# Substitutions in a nanobody directed at a CRP-like cAMP-binding protein

A surface that mixes hydrocarbon with charges of both signs is an awkward site for a binder, which has to cover the nonpolar side chains while leaving the charged ones a partner or access to water. The CRP-like cAMP-binding protein from Flavobacteriales presented such a site, built from helices and loops near its C-terminus. The binder was a nanobody (VHH) of 117 residues.

Target sequence: MYETLFKTFEQLIVLSNEERQIITEIFKPFDMKKGEYFSEMGKPNKRVGFLVEGLVYYYVLKGDHEAITDFTKEGEFVSEYHTFINQTKSTQCIKAIENCKFLIMDYSAIQRLYNEIKEGNKFGRMILEQRFGIVVNQLLSLYMHTPVERYLFFVKNYPDLVQRVPQYLIAAFIGVKPQSLSRIRKRIIHTD

Starting nanobody: DVQLVESGGGVVQPGGSLRLSCVASGYPIMFANMGWYRQAPGKEREKVAHINTLGVTTYADSAKGRFTISRDESKNTVYLQMNSLRPEDTAAYYCRALREADLVKYWGQGTLVTVSS

Structure prediction before any mutation:
Amino acid sequence: MYETLFKTFEQLIVLSNEERQIITEIFKPFDMKKGEYFSEMGKPNKRVGFLVEGLVYYYVLKGDHEAITDFTKEGEFVSEYHTFINQTKSTQCIKAIENCKFLIMDYSAIQRLYNEIKEGNKFGRMILEQRFGIVVNQLLSLYMHTPVERYLFFVKNYPDLVQRVPQYLIAAFIGVKPQSLSRIRKRIIHTD
Amino acid sequence: DVQLVESGGGVVQPGGSLRLSCVASGYPIMFANMGWYRQAPGKEREKVAHINTLGVTTYADSAKGRFTISRDESKNTVYLQMNSLRPEDTAAYYCRALREADLVKYWGQGTLVTVSS
């Protein structure tokens, strides 16, 4: 259960045996069924999760429709970090696409990570720097790319999610109706 | 604007090999269907090979088994490896980009391949 988490830590920082033990104390197992919420808009945002198994998506409401902002898969952290760290209410929903297994931290646990792990602040900074790059690229894509190009970018960069994510969620992510995505997919598959 | 520059053409004996390159600028080839076409003197331009945005390749019957289209997105370049060349492969070879977003086609200026004994 913790092997992937330790691997993620040790790609960025060095851990002592004592620090590995601390990590097992501050990251707690948590299971979530498909369709359940990791975070709900307007409710307290109480946790950050490391996704061991499963898949989640992030969304806000735009009228009657979900506008998908992101996906998170195995080996990645799940969070609306700015509302979590500021202890404010969530501004978006995070929902399970599949049954999920997490290792979660509450606010006190992440403070232990930063204070008791020698390079814990370095780890946190490096993870947030990586996340910042992803968010900036997604924002820029909205200005730089057509919906067709956003779909092609999604397929190129997330090939393992093309079959796992329901098509209507992919359509919502690139900003088209499901019928439009179906037509785009058919055209791209034909090679003439 | 997409600009395409072909290179690698030349004179080769029957049975020989050539590798054509097409460097694209102004647009990422990951968003375009790329292809090679050829035109022999007095003949119409014909498809040789395509590689779509998903990496799926298709070939004209005359090219199957002898020619291979490939791409390198980091260099924004498409290749045509031509093996077992025949005199009937003599033609000007053109690179074509078809942008998926708007279906606009762009052509290079061509590179000449001559297969002669």
């Amino acid at each position: 259960m913790y092997e992937t988490l330790f691997k993620t830590f040790e790609q960025l920082i060095v851990l002592s045996n004592e620090e590995r033990q601390i990590i097992t104390e501050i990251f707690k197992p948590f299971d979530m069924k498909k369709g359940e919420y990791f975070s709900e808009m307007g409710k307290p945002n109480k946790r950050v999760g490391f996704l061991v198994e499963g898949l989640v998506y992030y969304y806000v409401l735009k009228g009657d429709h979900e506008a998908i902002t992101d996906f998170t898969k195995e080996g990645e952290f799940v969070s609306e970090y700015h509302t979590f760290i500021n202890q404010t209410k969530s501004t978006q929903c995070i929902k399970a696409i599949e049954n999920c297994k997490f290792l979660i931290m509450d606010y006190s646990a992440i403070q232990r990570l930063y204070n008791e792990i020698k390079e814990g602040n370095k780890f946190g900074r490096m993870i947030l720097e990586q996340r910042f790059g992803i968010v900036v690229n997604q924002l820029l894509s909205l200005y730089m790319h057509t919906p067709v190009e956003r779909y092609l970018f999604f397929v190129k960069n997330y090939p393992d999610l093309v079959q796992r994510v329901p098509q209507y969620l992919i359509a919502a992510f690139i900003g088209v109706k499901p019928q439009s995505l179906s037509r785009i997919r058919k055209r791209i598959i034909h090679t003439d | 604007d997409v600009q395409l520059v072909e290179s690698g053409g030349g004179v080769v004996q029957p049975g020989g090999s050539l590798r054509l390159s097409c460097v694209a600028s102004g647009y990422p080839i990951m968003f375009a269907n790329m292809g090679w076409y050829r035109q022999a003197p007095g003949k119409e331009r014909e498809k040789v090979a395509h590689i779509n945005t998903l990496g799926v390749t298709t070939y004209a019957d005359s090219a199957k088994g002898r020619f291979t289209i490939s791409r390198d997105e980091s260099k924004n370049t498409v290749y045509l490896q031509m093996n077992s060349l025949r005199p009937e492969d003599t033609a000007a070879y053109y690179c074509r980009a078809l942008r998926e977003a708007d279906l606009v086609k762009y052509w290079g200026q061509g590179t000449l391949v001559t297969v002669s004994s």

All structures and binding outcomes here were predicted by a model, not measured. Residues are numbered sequentially along each chain, without an antibody numbering scheme.

The target's helices contributed V148, E149, L152, F153, V155, K156, R187 and I188 to the site, and its loops contributed H145, T146, T191 and D192. A script chose the substitutions. Each mutant was made from, and compared with, the best design up to that point, called the baseline.

## 1. T53V

T53, in the nanobody's CDR2, rested against target L152 and was replaced by valine. The mutant was a better predicted binder, and T53V was carried forward. V53 kept the contact with L152. Elsewhere, binder E100 gained contact with target V148 and I188, while binder L103 drew back from target R187. Exchanging a hydroxyl for a methyl group probably suited the nonpolar leucine, although the CDR3 changes may also have contributed.

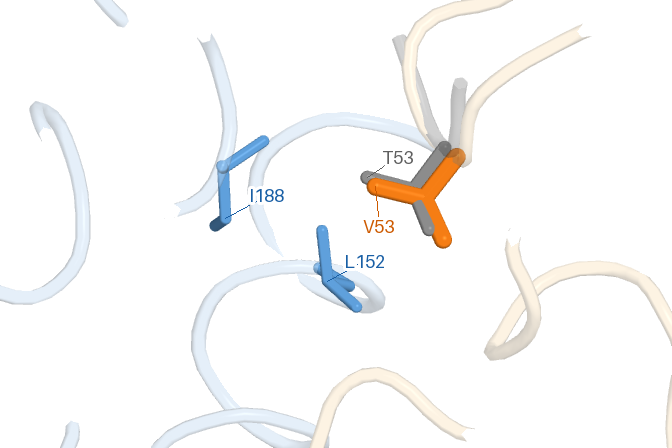
T53V beside target L152 and I188, with the old side chain in gray, the new one in orange and target residues in blue. In every panel, a dashed line is a polar contact in that particular model; the text follows the consensus of the predictions, so the two can differ.

## 2. F31L and L103V

This mutant shortened both F31 in CDR1, which lay against target H145, E149 and L152, and L103 in CDR3, which only grazed target R187. Computed binding went down sharply, and neither substitution was kept. The nanobody could not be placed reliably on the target. Loss of nonpolar surface was a plausible cause, but this mutant could not separate the two positions.

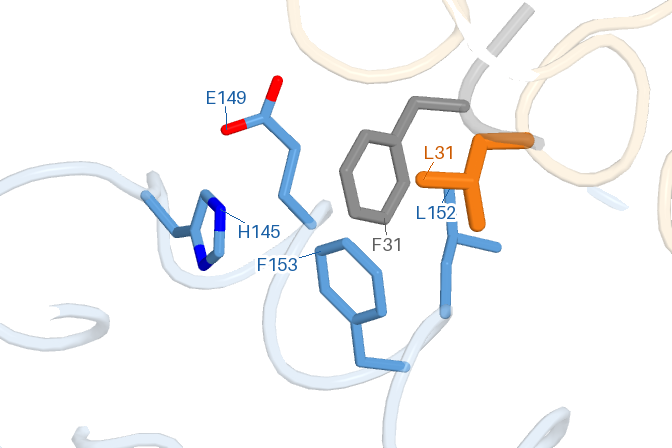
F31L with target H145, E149, L152 and F153.

## 3. F31E

Glutamate replaced the CDR1 phenylalanine that contacted target H145, E149 and L152. The result was a large predicted loss, leaving T53V as the baseline. No dependable binding geometry emerged. The substitution presumably gave up the fit of the phenyl ring, and a carboxylate close to target E149 may have added repulsion.

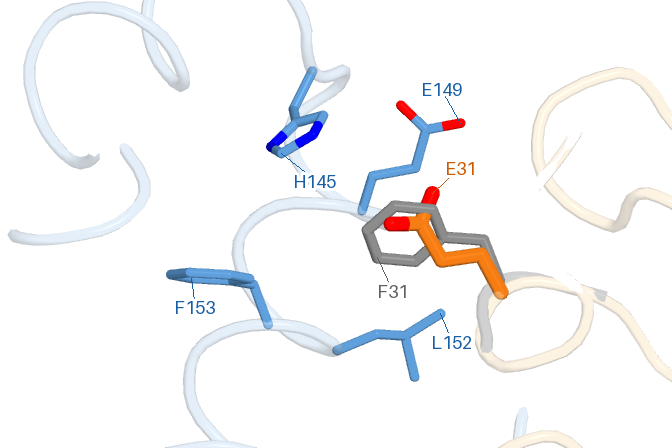
F31E laid onto the earlier design's pose, with target H145, E149, L152 and F153.

## 4. N52T

N52 in CDR2, which lightly brushed target I188 and T191, became threonine. This mutant was predicted to bind far more weakly and was discarded. T52 retained only a marginal contact with T191, a change too small to explain the outcome. A β-branched side chain might have disturbed the shape of CDR2.

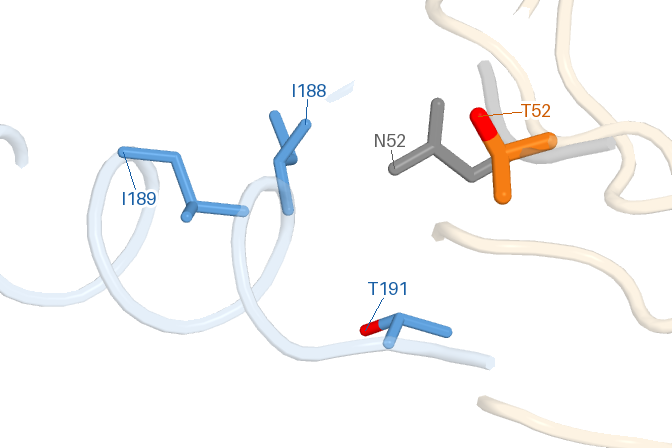
N52T near target I188, I189 and T191.

## 5. K105L

Leucine replaced K105 in CDR3, which formed a salt bridge with target D192. The mutant was a poorer predicted binder, so lysine stayed. L105 made no persistent contact with the target. The likely cost was the ion pair, since leucine has nothing to offer the acidic residue that ends the target chain.

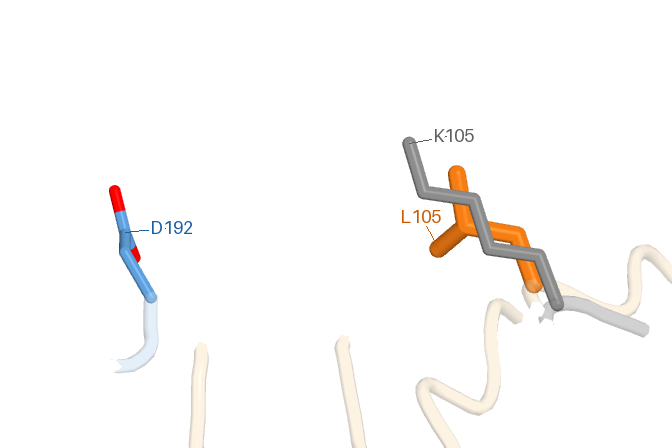
K105L and target D192.

## 6. L103I

L103 in CDR3, at the edge of contact with target R187, was exchanged for its isomer isoleucine. Computed binding went down, and the baseline was unchanged. I103 settled against R187, but binder E100 lost its contacts with target V148 and I188. Closer contact at position 103 may therefore have come at the expense of more useful nonpolar contacts elsewhere in the loop.

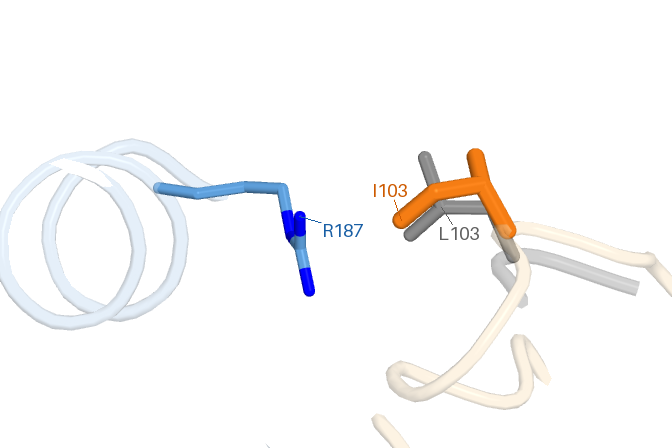
L103I next to target R187.

## 7. E100R

E100R reversed a charge in CDR3. The glutamate had lain against target V148, L152 and I188, and had engaged target R187 through both a backbone hydrogen bond and a salt bridge. The mutant was a much poorer predicted binder and was not retained. Its placement was too uncertain for new contacts to be read. A long, positively charged side chain was probably ill suited to a nonpolar patch bordered by the target's own arginine.

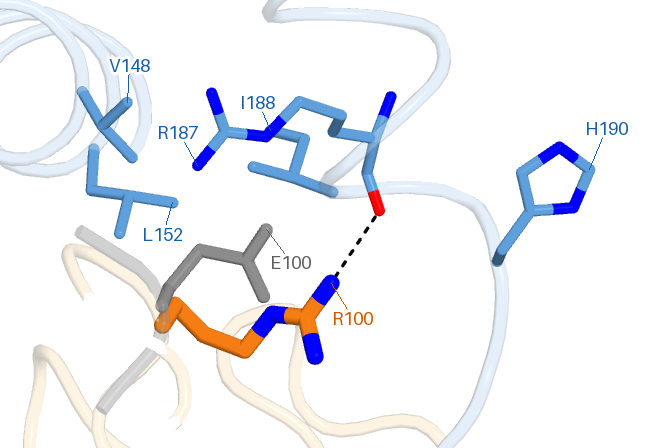
E100R among target V148, L152, R187, I188 and H190.

## 8. F31L

Here F31L was made alone, removing the CDR1 ring that met target H145, E149 and L152. Computed binding fell steeply, and phenylalanine was kept. The model found no convincing complex. F31L was thus sufficient for a large predicted loss without the L103V that accompanied it in mutant 2. Hydrophobicity alone appeared inadequate here, perhaps because leucine lacks the ring's reach and flat face.

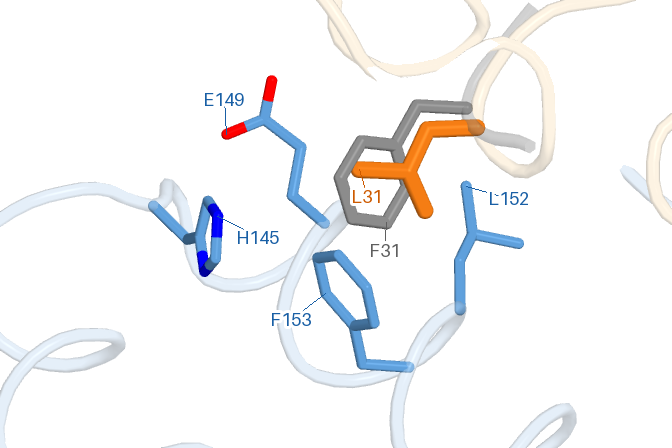
The F31L substitution beside target H145, E149, L152 and F153.

## 9. N33D and A101S

N33 in CDR1, which just reached target T191, became aspartate, and A101 in CDR3, which sat against target T146 and E149, became serine. Together they produced a large predicted loss, and both were dropped. The bound arrangement was unresolved. The new carboxylate might have been repelled by target D192, or the hydroxyl might have fitted poorly in the alanine's place, but neither substitution was tested alone.

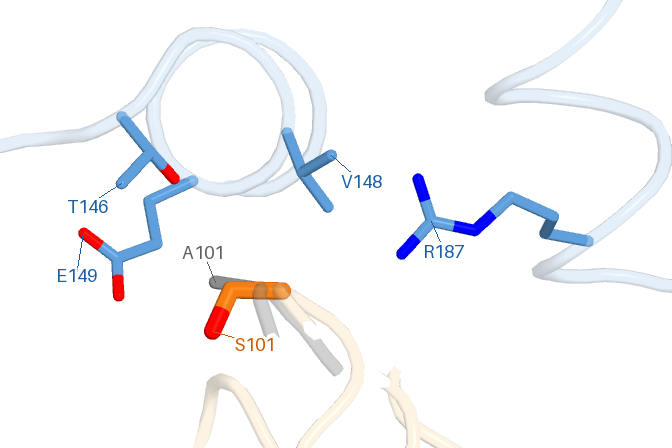
A101S with target T146, V148, E149 and R187.

## 10. V53M and E100F

Methionine replaced V53 in CDR2, a neighbor of target L152, and phenylalanine replaced E100 in CDR3, which contacted target V148, L152, R187 and I188. The double mutant was predicted to bind much more weakly, and the baseline stood. No trustworthy contacts could be assigned. With both positions facing L152, larger side chains may have crowded the interface, though either substitution could have been responsible.

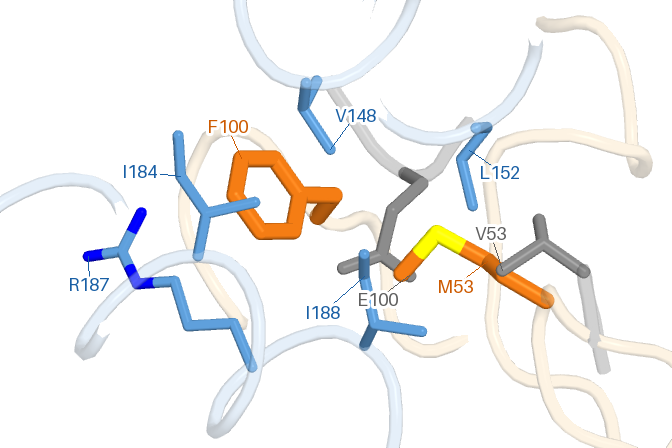
E100F and V53M with target V148, L152, I184, R187 and I188.

## 11. Y27H

Y27 in CDR1, a hydrogen-bond partner of target E149, was changed to histidine. Computed binding dropped greatly, so tyrosine remained. The nanobody had no well-defined position on the target. Histidine can also donate a hydrogen bond, but it is shorter and may have been unable to span the distance to E149.

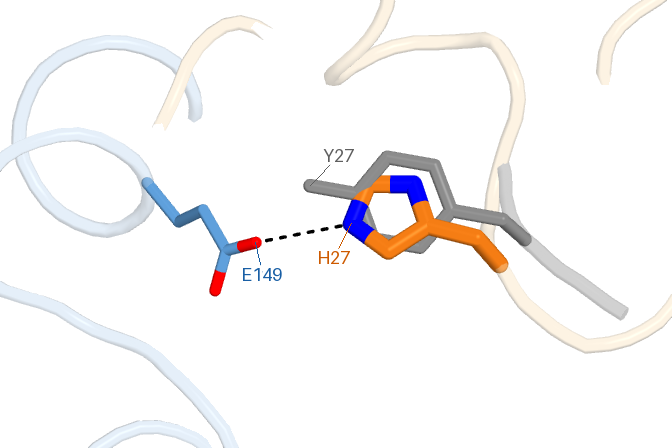
Y27H and target E149.

## 12. F31Y

F31Y added a hydroxyl to the CDR1 ring that rested on target H145, E149 and L152. The mutant was a far poorer predicted binder and was set aside. It gave no reliable structure of the complex. Aromatic character was evidently insufficient as well, possibly because the site had no room or polar partner for a group at the ring's tip.

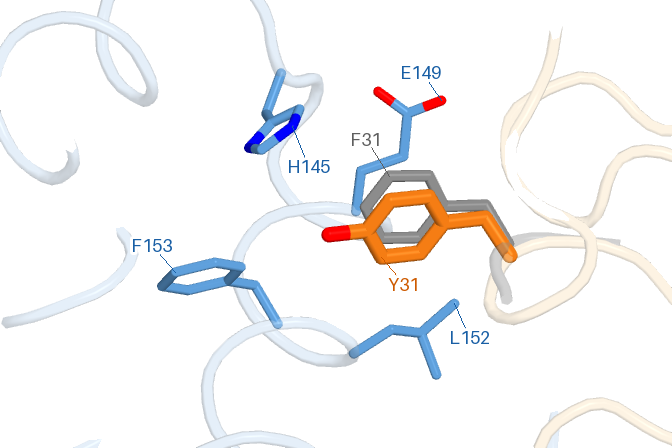
F31Y alongside target H145, E149, L152 and F153.

## 13. R96K

Lysine replaced R96 in CDR3, which formed a salt bridge with target D192. Computed binding was essentially unchanged, and the baseline kept arginine. K96 had no lasting contact with the target, suggesting that this salt bridge contributed little. Unlike K105L, the substitution preserved a positive charge, which may explain why it was tolerated.

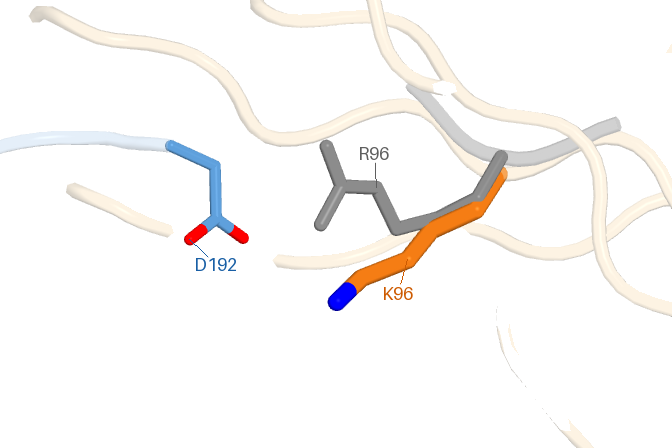
R96K with target D192.

## 14. Y27A and L103I

Y27A removed the CDR1 side chain that hydrogen-bonded to target E149, while L103I altered the CDR3 residue that skimmed target R187. A large predicted loss followed, and neither was adopted. The model did not settle on a binding mode. Because L103I alone had cost less, removal of the tyrosine probably added to the damage, in keeping with Y27H.

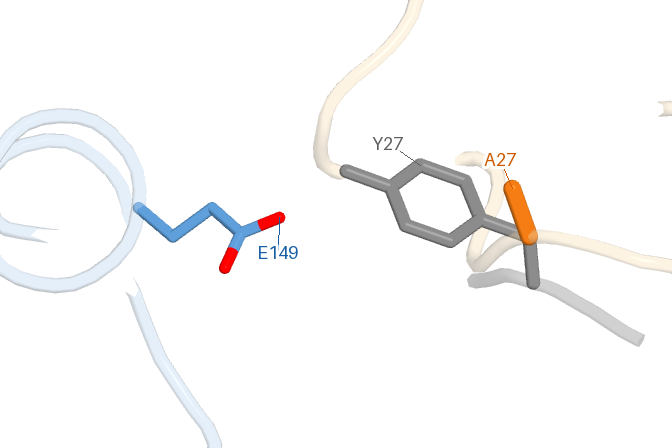
Y27A beside target E149.

## 15. A32L and V104K

A32 in CDR1 became leucine and V104 in CDR3 became lysine. Neither original residue had a consistent contact with the target. Computed binding went up, and both substitutions joined T53V in the baseline.

The new side chains also lacked stable contacts with the target, but binder N33 now rested against target T191. The effect was presumably indirect, perhaps an adjustment of the loops that presented neighboring residues more favorably. It could not be assigned to either substitution individually.

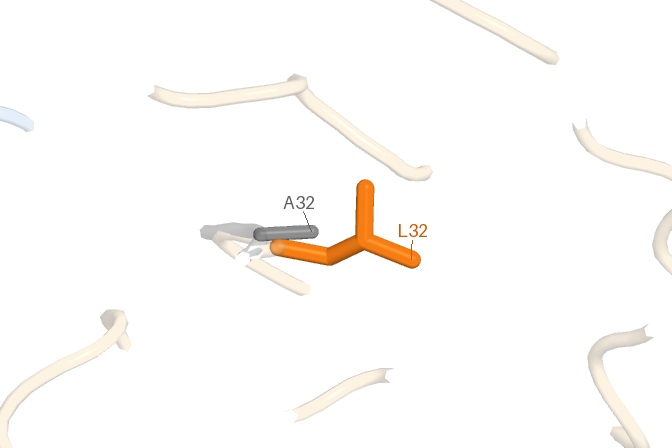
A32L, with no target residue close enough to be drawn.

## 16. E100M

Methionine replaced E100 in CDR3. In the baseline, this glutamate lay against target V148, L152, I188 and T191, hydrogen-bonded to T191, and made a salt bridge and a backbone hydrogen bond with target R187. The mutant was predicted to bind more tightly and became the baseline.

M100 kept the backbone hydrogen bond and lay along R187 and T191, without the glutamate's other contacts. Binder N33 exchanged its packing against T191 for a hydrogen bond to that residue's backbone, and binder T58 lost a hydrogen bond to target D192. The salt bridge to R187 was therefore dispensable. A flexible, neutral side chain may have followed the arginine's aliphatic stem while avoiding the cost of stripping water from a charge.

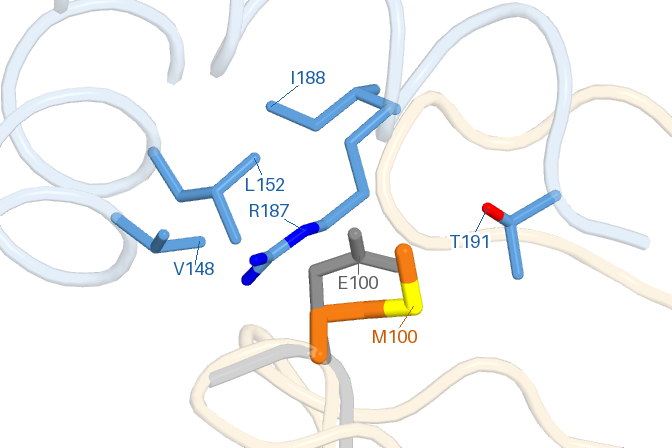
E100M among target V148, L152, R187, I188 and T191.

## 17. F31N

Asparagine was placed at F31 in CDR1, which still contacted target H145, E149 and L152. Computed binding went far down, and the substitution was rejected. No credible docked arrangement was obtained. A small polar amide probably could not reproduce the fit of the phenyl ring, consistent with the other replacements at this position.

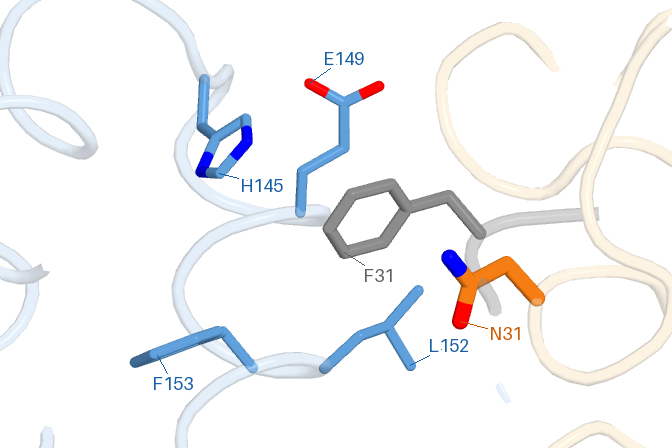
F31N with target H145, E149, L152 and F153.

## The final design and the preferences of the site

The best design overall was mutant 16, which carried A32L, T53V, E100M and V104K. It was a far better predicted binder than the starting nanobody, and its interface was modelled with moderate confidence.

Final nanobody: DVQLVESGGGVVQPGGSLRLSCVASGYPIMFLNMGWYRQAPGKEREKVAHINVLGVTTYADSAKGRFTISRDESKNTVYLQMNSLRPEDTAAYYCRALRMADLKKYWGQGTLVTVSS

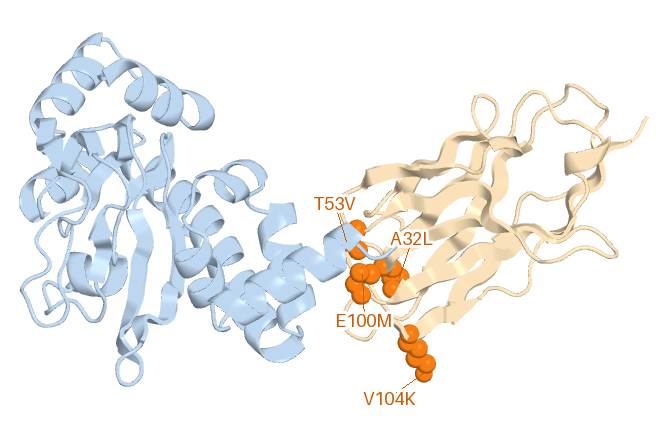
The whole final complex, with the target in pale blue, the binder in pale orange and the side chains that differ from the start as orange spheres.

Around target E149 and L152, the predictions favored a closely fitted CDR1. Binder position 31 called for phenylalanine, since leucine, glutamate, tyrosine and asparagine each brought a large predicted loss. Position 27 favored a tyrosine able to hydrogen-bond to E149. In CDR2, nonpolar valine was preferred to threonine at position 53, against L152, and asparagine was preferred to threonine at position 52 despite making little contact. The final interface also paired binder M30 with target F153 and K156, binder L54 with target I188, and binder E73 with target K156, although these positions were never varied.

Near target R187, the predictions favored flexible, uncharged methionine at binder position 100 with the backbone hydrogen bond intact, and leucine over isoleucine at position 103. Arginine at 100 was strongly disfavored. Phenylalanine at 100, methionine at 53, aspartate at 33 and serine at 101 fared poorly only as parts of double mutants, so the case against each was weaker.

At the target's C-terminus, T191 and D192 were met by polar and basic binder residues, namely N33, K47, H50 and R96. Lysine was tolerated at binder position 96 and preferred to leucine at 105, although K105 was not among the final contacts. Overall, the predictions favored keeping the CDR1 aromatic residues, covering nonpolar surface with neutral side chains of modest bulk, and retaining positive charge near the acidic terminus. The paired substitutions at 32 and 104 suggested that loop residues outside direct contact were also worth varying.